User: The target is the hypervirulence associated protein TUDOR domain-containing protein from Alphaproteobacteria: MTTPYETGTRVEWDWGRGTAQGFITETFTQPVARTLKGAHVKRNASDDNPAYLIRHDSGSDVLKSHSELREA

The starting antibody Fv is: VH: QVQLVQSGAEVKKPGASVKVSCKASGYTFTYSYINWMRQAPGQGLEWMGWIHVAVGITKYADKFQGRVTFTLDTSISTAYMELSRLRSDDTAVYYCARELVGGGNQFDYWGQGTLVTVSS VL: DVVMTQSPLSLPVTLGQPASISCRSSQSLVDEDGVNLLHWYLQKPGQSPQLLIYKVSNRFSGVPDRFSGSGSGTDFTLKISRVEAEDVGVYYCMQSVQLPYTFGQGTKLEIK

The predicted pose of the binder on its target:
């Protein structure tokens, strides 16, 4: 069983040729979909692999699975 | 339908604090950030920061860090901005604005503004 | 901080004529997803700002189609195809690609 990140936790993920960082704003343990900047984004969240809405440092909101993230 | 209504104008002395309210209606308040801006007389717009309504996480522009506090009362769909240790160059109209989670960080609806005058 | 520079700062226009406002940024406004985070607001006399165009070219609800936006990277343009009396006010561009969010100085549009 995976321990979800708390809201406000600073996290990091890989993107393109580099990395991105942001703060956890919401946690999901069931499948979730959102329209983000006009694109439909889905994650099959579960207790074993939660998903999160994240406030990216650039100001965008992104949706990521726990398995895509590490604490920064 | 979406509406942000701010508290009335305030006159303050240097060194005091001011707390401006912003009451939201016509949408689900917790699906948003509230951003705060100000506009000094005859000047442009300046971003002060945001608060995430659902979780209460805040971000303040560096120049206001330590003097500004954003708070919420979600039971009445209201956001607050408190600015302390006021000085004359804090005289401005203060605006709240809605930013929907997941958008492009645009401010789609704005409050009517609150004039705060700081004078000795 | 990203500096946003508008030109012209004063824009007198004859009714029914086109108008064009430039906004340039000191850094690219393209985020990591390839989206340009540049927005346009209009502040009519005595009013609060209102959103016109977001993410360069998307008109907000209720904004007439005579308003259009274009550009990428560091150079952006707002166009009004036929200026009407209700278009009077100050136009601001804003970047939201990095904190602090910053606005241009404003362009005051007036009917001459």

Where do they meet?

Model: Mostly along the target's strands and adjoining loops. VH E99 forms a salt bridge with target R55, which also contacts VH Y33, VH W50 and VL Y101, while VL D31 and VL D33 pair with target K37. Numbering is sequential along each chain, and residues without VH or VL belong to the target. All structures and outcomes here are computed predictions, untested by experiment.

User: What does VL D31M do?

Model: Predicted affinity decreases. Methionine cannot replace this CDR-L1 aspartate's salt bridge to K37, which may explain the loss, though the variant has no reliable modelled pose.

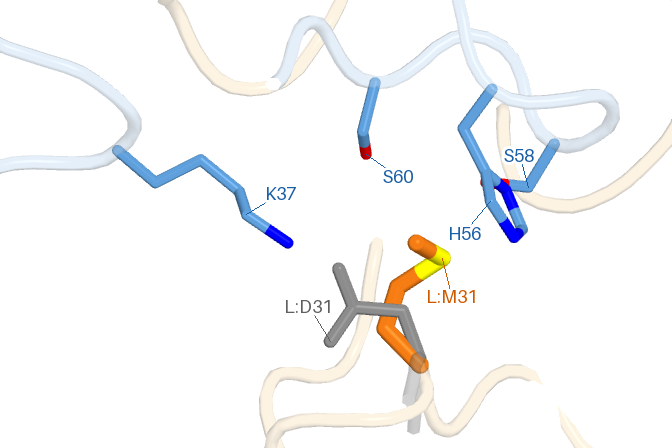
VL D31M near target K37, H56, S58 and S60, with the old side chain gray, the new one orange and target residues blue. Throughout, dashed lines are the polar contacts of just the one model drawn; the text goes by what most predictions agree on, which may be fewer bonds.

User: And VL D31T?

Model: Predicted binding is reduced, and the placement is again uncertain. Threonine is polar and closer to aspartate in size, so the two swaps together suggest that the negative charge matters.

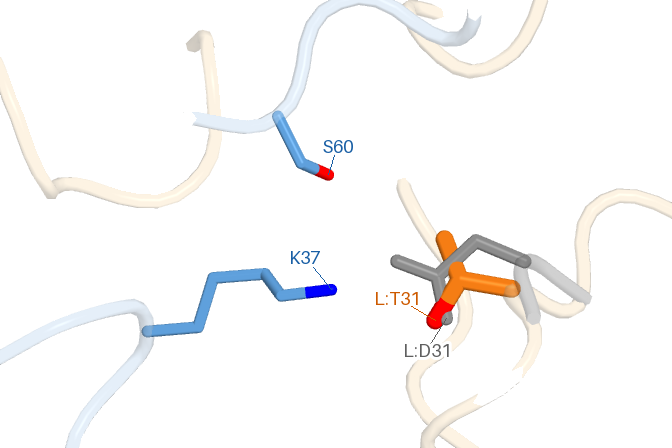
VL D31T laid onto the earlier pose, beside target K37 and S60.

User: What about VH V101F?

Model: It is predicted to destabilize the complex. This CDR-H3 valine only grazes L53 and D61. A phenyl ring may be too bulky there, but no dependable pose confirms that.

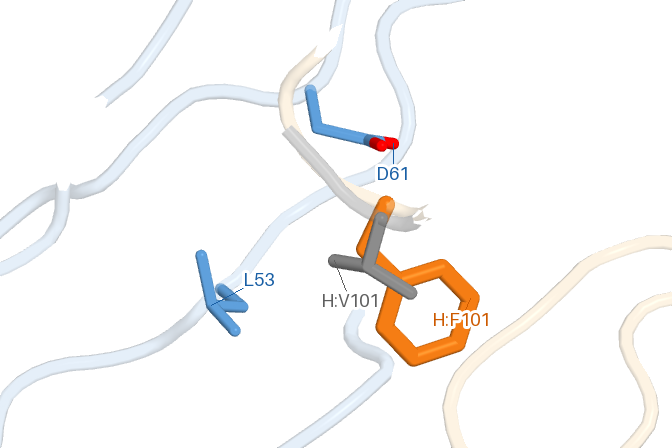
VH V101F with target L53 and D61.

User: How does VH I57D + VH G102D + VL L37N fare?

Model: Predicted affinity decreases, so the start remains the best design so far. Beforehand, VH I57 brushes G8 and I24, VL L37 brushes K37 and S60, and the VH G102 backbone hydrogen-bonds to K37 and D61. The variant cannot be placed with confidence, and no single swap can be blamed.

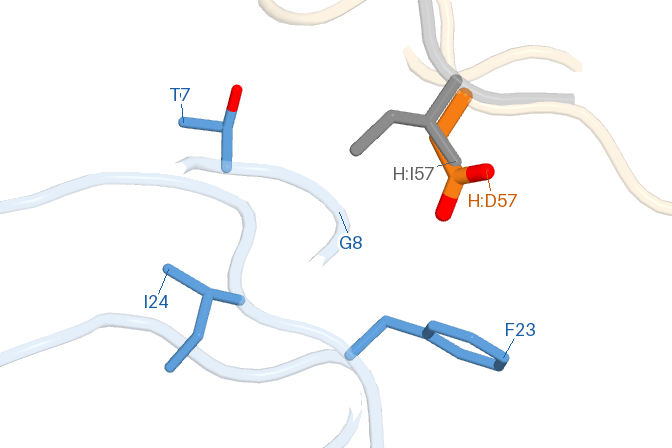
VH I57D laid onto the earlier pose, near target T7, G8, F23 and I24.

User: What happens with VH H52F + VH G102D?

Model: Predicted binding is improved, and both swaps carry forward. In CDR-H2, histidine rests against T25 alone, whereas phenylalanine reaches T7, F23 and T25. The pose shifts, bringing VH W50 and VH I57 onto F23 and VH V55 onto T7. VH D102 loses glycine's backbone hydrogen bonds and sits near the similarly charged E26. The added packing plausibly outweighs that repulsion, though neither swap is tested alone.

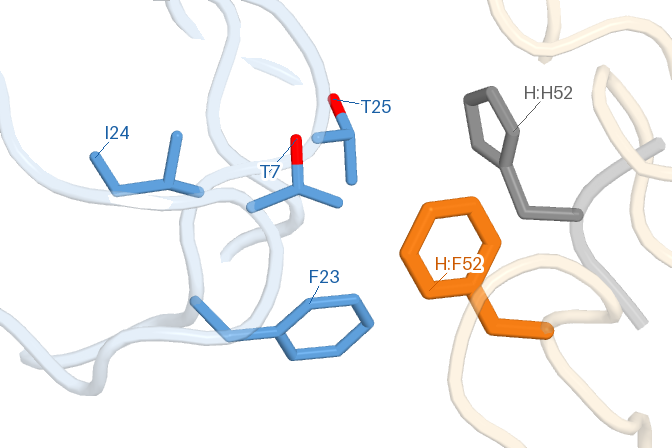
VH H52F with target T7, F23, I24 and T25.

User: And VH A54K?

Model: Predicted affinity increases, making this the best design so far. Alanine scarcely reaches T7, while lysine's longer chain lies against it. Elsewhere, R34 gains salt bridges with VL D31 and VL D33 and a hydrogen bond with VH N105. The lysine forms no salt bridge itself, so its reach may matter more than its charge.

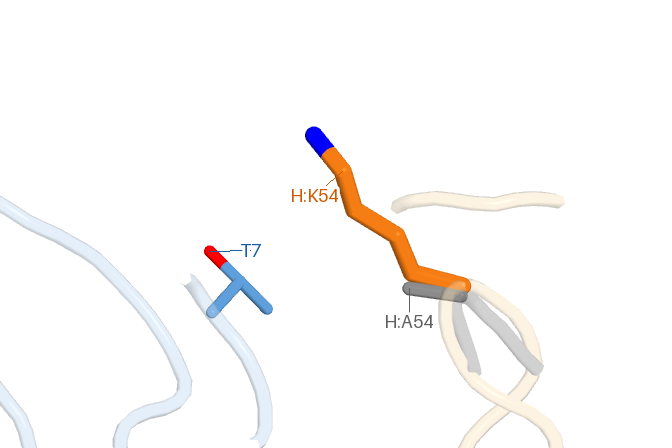
VH A54K beside target T7.

User: What does VH Y33F + VH D102G + VL N58D do?

Model: It is predicted to stabilize the complex, and all three swaps are kept. In CDR-H1, tyrosine contacts only R55, while phenylalanine, lacking the hydroxyl, also meets F23 and T25. Restoring VH G102 removes a negative charge near E26, and VH V101 now settles against that residue. VL position 58 has no steady target contact either way. The VH swaps seem the likelier contributors, but their effects cannot be separated.

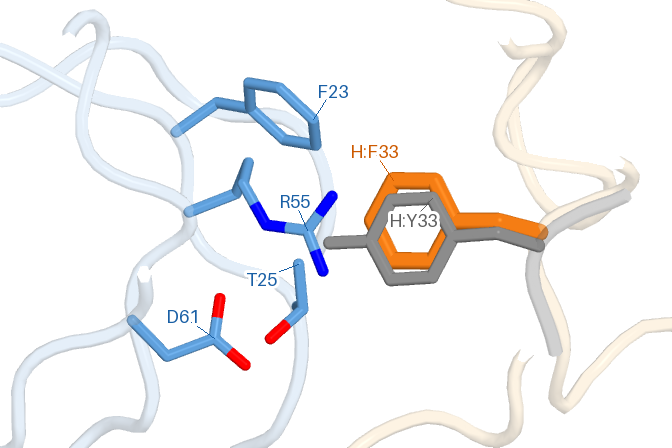
VH Y33F with target F23, T25, R55 and D61.

User: How about VH F52T?

Model: Predicted affinity decreases sharply against the best design so far. Threonine keeps F23 but loses T7 and T25. The pose shifts, taking VH F33 off F23 and T25 and VH K54 off T7. New polar contacts, including a salt bridge from VH K54 to E26, apparently cannot replace a ring that helps position its neighbors.

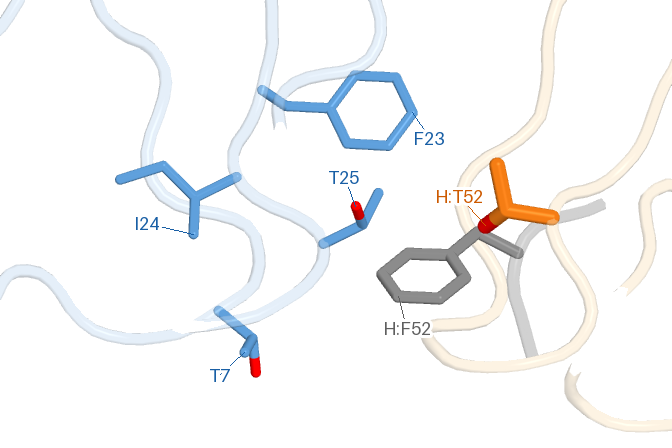
VH F52T with target T7, F23, I24 and T25.

User: And VH F33M + VH E99M + VH G102A?

Model: Predicted binding is greatly reduced. VH M33 retains R55 but gives up F23 and T25, and VH M99 trades the R55 salt bridge for a faint touch on G59. In the shifted pose, the VH A102 backbone hydrogen-bonds to D61. Losing both a ring and a charge around R55 is a plausible cause.

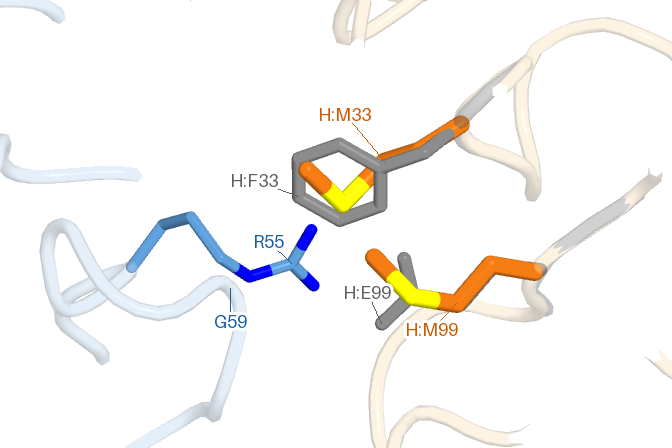
VH F33M + VH E99M near target R55 and G59, with the old binder laid onto the new pose.

User: What comes of VH F33D + VL V35I + VL S96F?

Model: A large decrease in predicted affinity. Aspartate removes the ring that lies against F23, T25 and R55. The other swaps add bulk where VL V35 meets L36 and VL S96 skims G59 and S60. Any of these could hurt, and the pose is too uncertain to say which does.

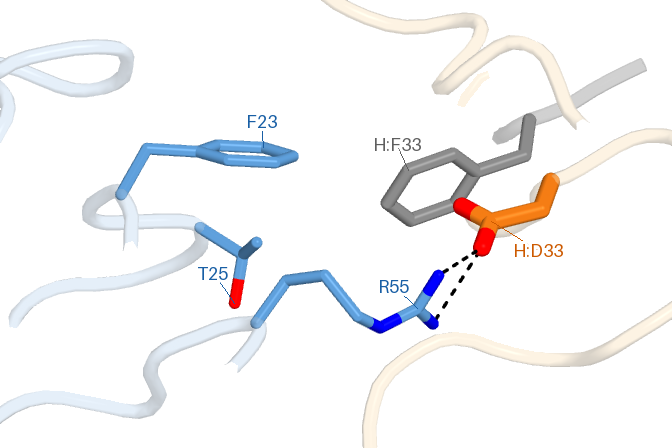
VH F33D with target F23, T25 and R55.

User: What about VH V101G + VL D31G?

Model: The pair is predicted to destabilize the complex severely. The valine's packing against T25 and E26 gives way to a marginal contact with D61, and the aspartate's salt bridge to R34 disappears. Glycine may also loosen both loops, making them costlier to hold in place.

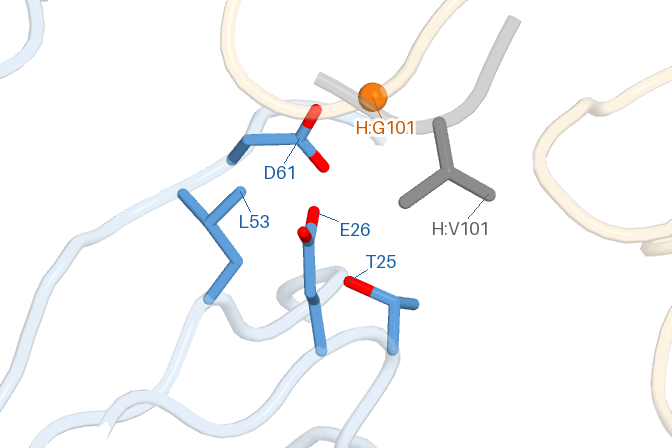
VH V101G with target T25, E26, L53 and D61.

User: How does VH N105Y + VL G34F fare?

Model: Predicted binding is much reduced. The CDR-H3 asparagine hydrogen-bonds to D61, whereas tyrosine spreads over R55, G59, S60 and D61 and bonds to the D61 backbone. VL position 34 stays marginal, moving from L36 to K37 and G38. Despite some new contacts, VH F33 loses T25, VH V101 loses E26 and VL D31 loses R34, suggesting that the added bulk disturbs the wider fit.

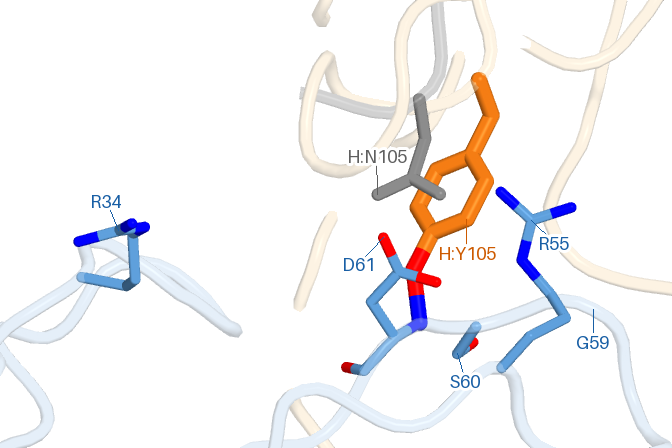
VH N105Y with target R34, R55, G59, S60 and D61.

User: And VH N105K alone?

Model: Predicted affinity decreases steeply. Lysine lies along R55 and G59 and bonds to the G59 backbone, but the D61 hydrogen bond is gone. Again VH V101 loses E26 and VL D31 loses R34. A compact polar side chain seems to suit this position better than a long one.

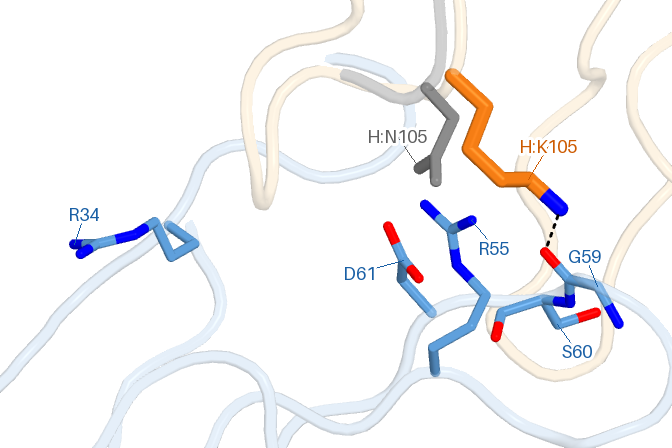
VH N105K with target R34, R55, G59, S60 and D61.

User: What does VL E32L do?

Model: Predicted binding is essentially unchanged, and the swap is not kept. This CDR-L1 glutamate hydrogen-bonds to W13, pairs with K64 and rests against W15 and V62. Leucine drops the polar links but contacts W15, H56 and V62, so hydrophobic packing may roughly compensate.

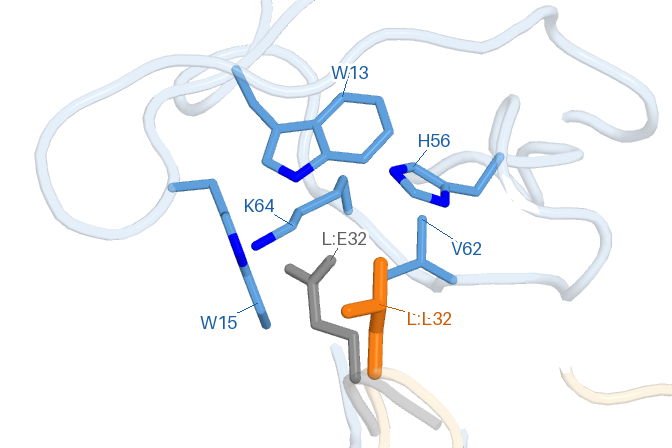
VL E32L with target W13, W15, H56, V62 and K64.

User: What about VH F33V + VH V55N + VH N105Q?

Model: This variant is predicted to destabilize the complex greatly. VH V33 hardly reaches R55 and misses F23 and T25. VH N55 exchanges packing against T7 and G8 for a bond to the T25 backbone. VH Q105 still bonds to D61 and adds contacts nearby, but the pose shifts and VH F52 leaves T7 and F23. Keeping the D61 bond appears insufficient when the aromatic packing comes apart.

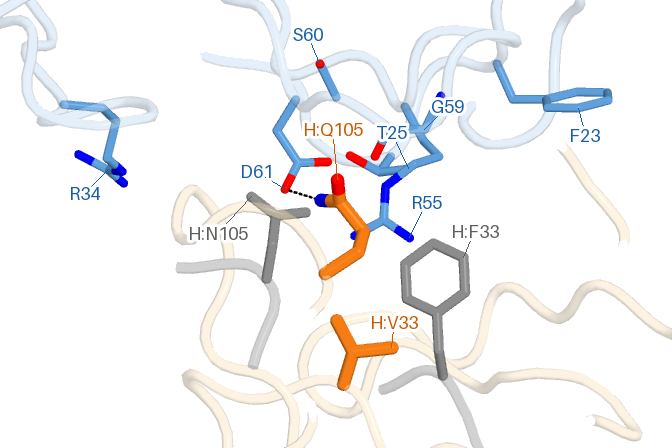
VH N105Q + VH F33V with target F23, T25, R34, R55, G59, S60 and D61.

User: And VH K54H + VH E99I + VH V101Y?

Model: Predicted binding is strongly reduced. The swaps replace the lysine against T7, the glutamate paired with R55 and the valine against T25 and E26. Isoleucine cannot form that salt bridge and tyrosine may crowd the site, but without a trustworthy pose the cause stays open.

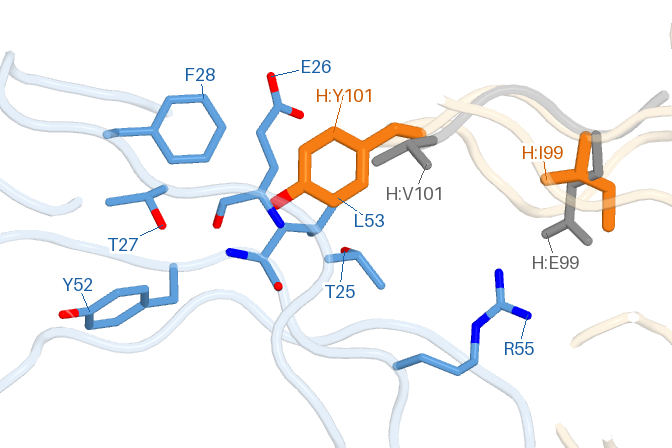
VH V101Y + VH E99I laid onto the earlier pose, near target residues including T25, E26, L53 and R55.

User: Which design is best overall?

Model: The one carrying VH Y33F + VH H52F + VH A54K + VL N58D, with VH G102 restored. Its predicted binding is greatly improved over the start, and its interface is modelled with confidence.

Its sequence is: VH: QVQLVQSGAEVKKPGASVKVSCKASGYTFTYSFINWMRQAPGQGLEWMGWIFVKVGITKYADKFQGRVTFTLDTSISTAYMELSRLRSDDTAVYYCARELVGGGNQFDYWGQGTLVTVSS VL: DVVMTQSPLSLPVTLGQPASISCRSSQSLVDEDGVNLLHWYLQKPGQSPQLLIYKVSDRFSGVPDRFSGSGSGTDFTLKISRVEAEDVGVYYCMQSVQLPYTFGQGTKLEIK

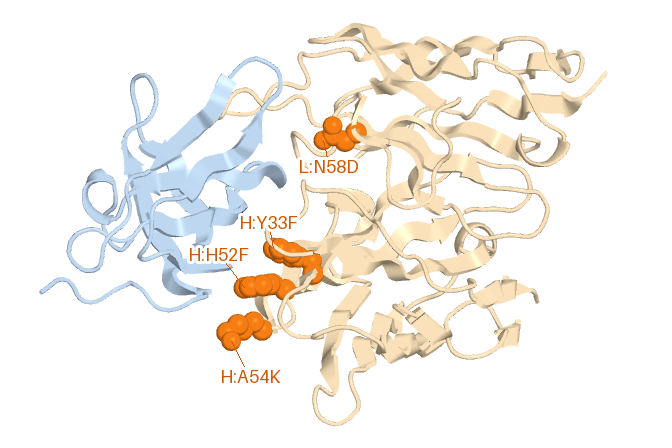
The whole final complex, with the target pale blue, the binder pale orange and side chains that differ from the start as orange spheres.

User: What does this target want from a binder?

Model: The predictions favor aromatic packing over F23 and T25, with phenylalanine at VH 33 and VH 52, supported by VH W50 and VH I57. VH K54 and VH V55 cover T7, and a modest hydrophobic side chain, VH V101, fits against T25 and E26.

They also favor acids facing the arginines, with VH E99 at R55 and VL D31 and VL D33 at R34, plus the compact VH N105 for D61. VL 32 accepts either glutamate or leucine.

They argue against removing the rings, neutralizing VL D31, or enlarging VH V101 or VH N105. Replacing VH E99 or placing an acid near E26 also looks unfavorable, though that evidence comes only from combined swaps. Extra contacts at one position are a poor trade when they displace others across the interface.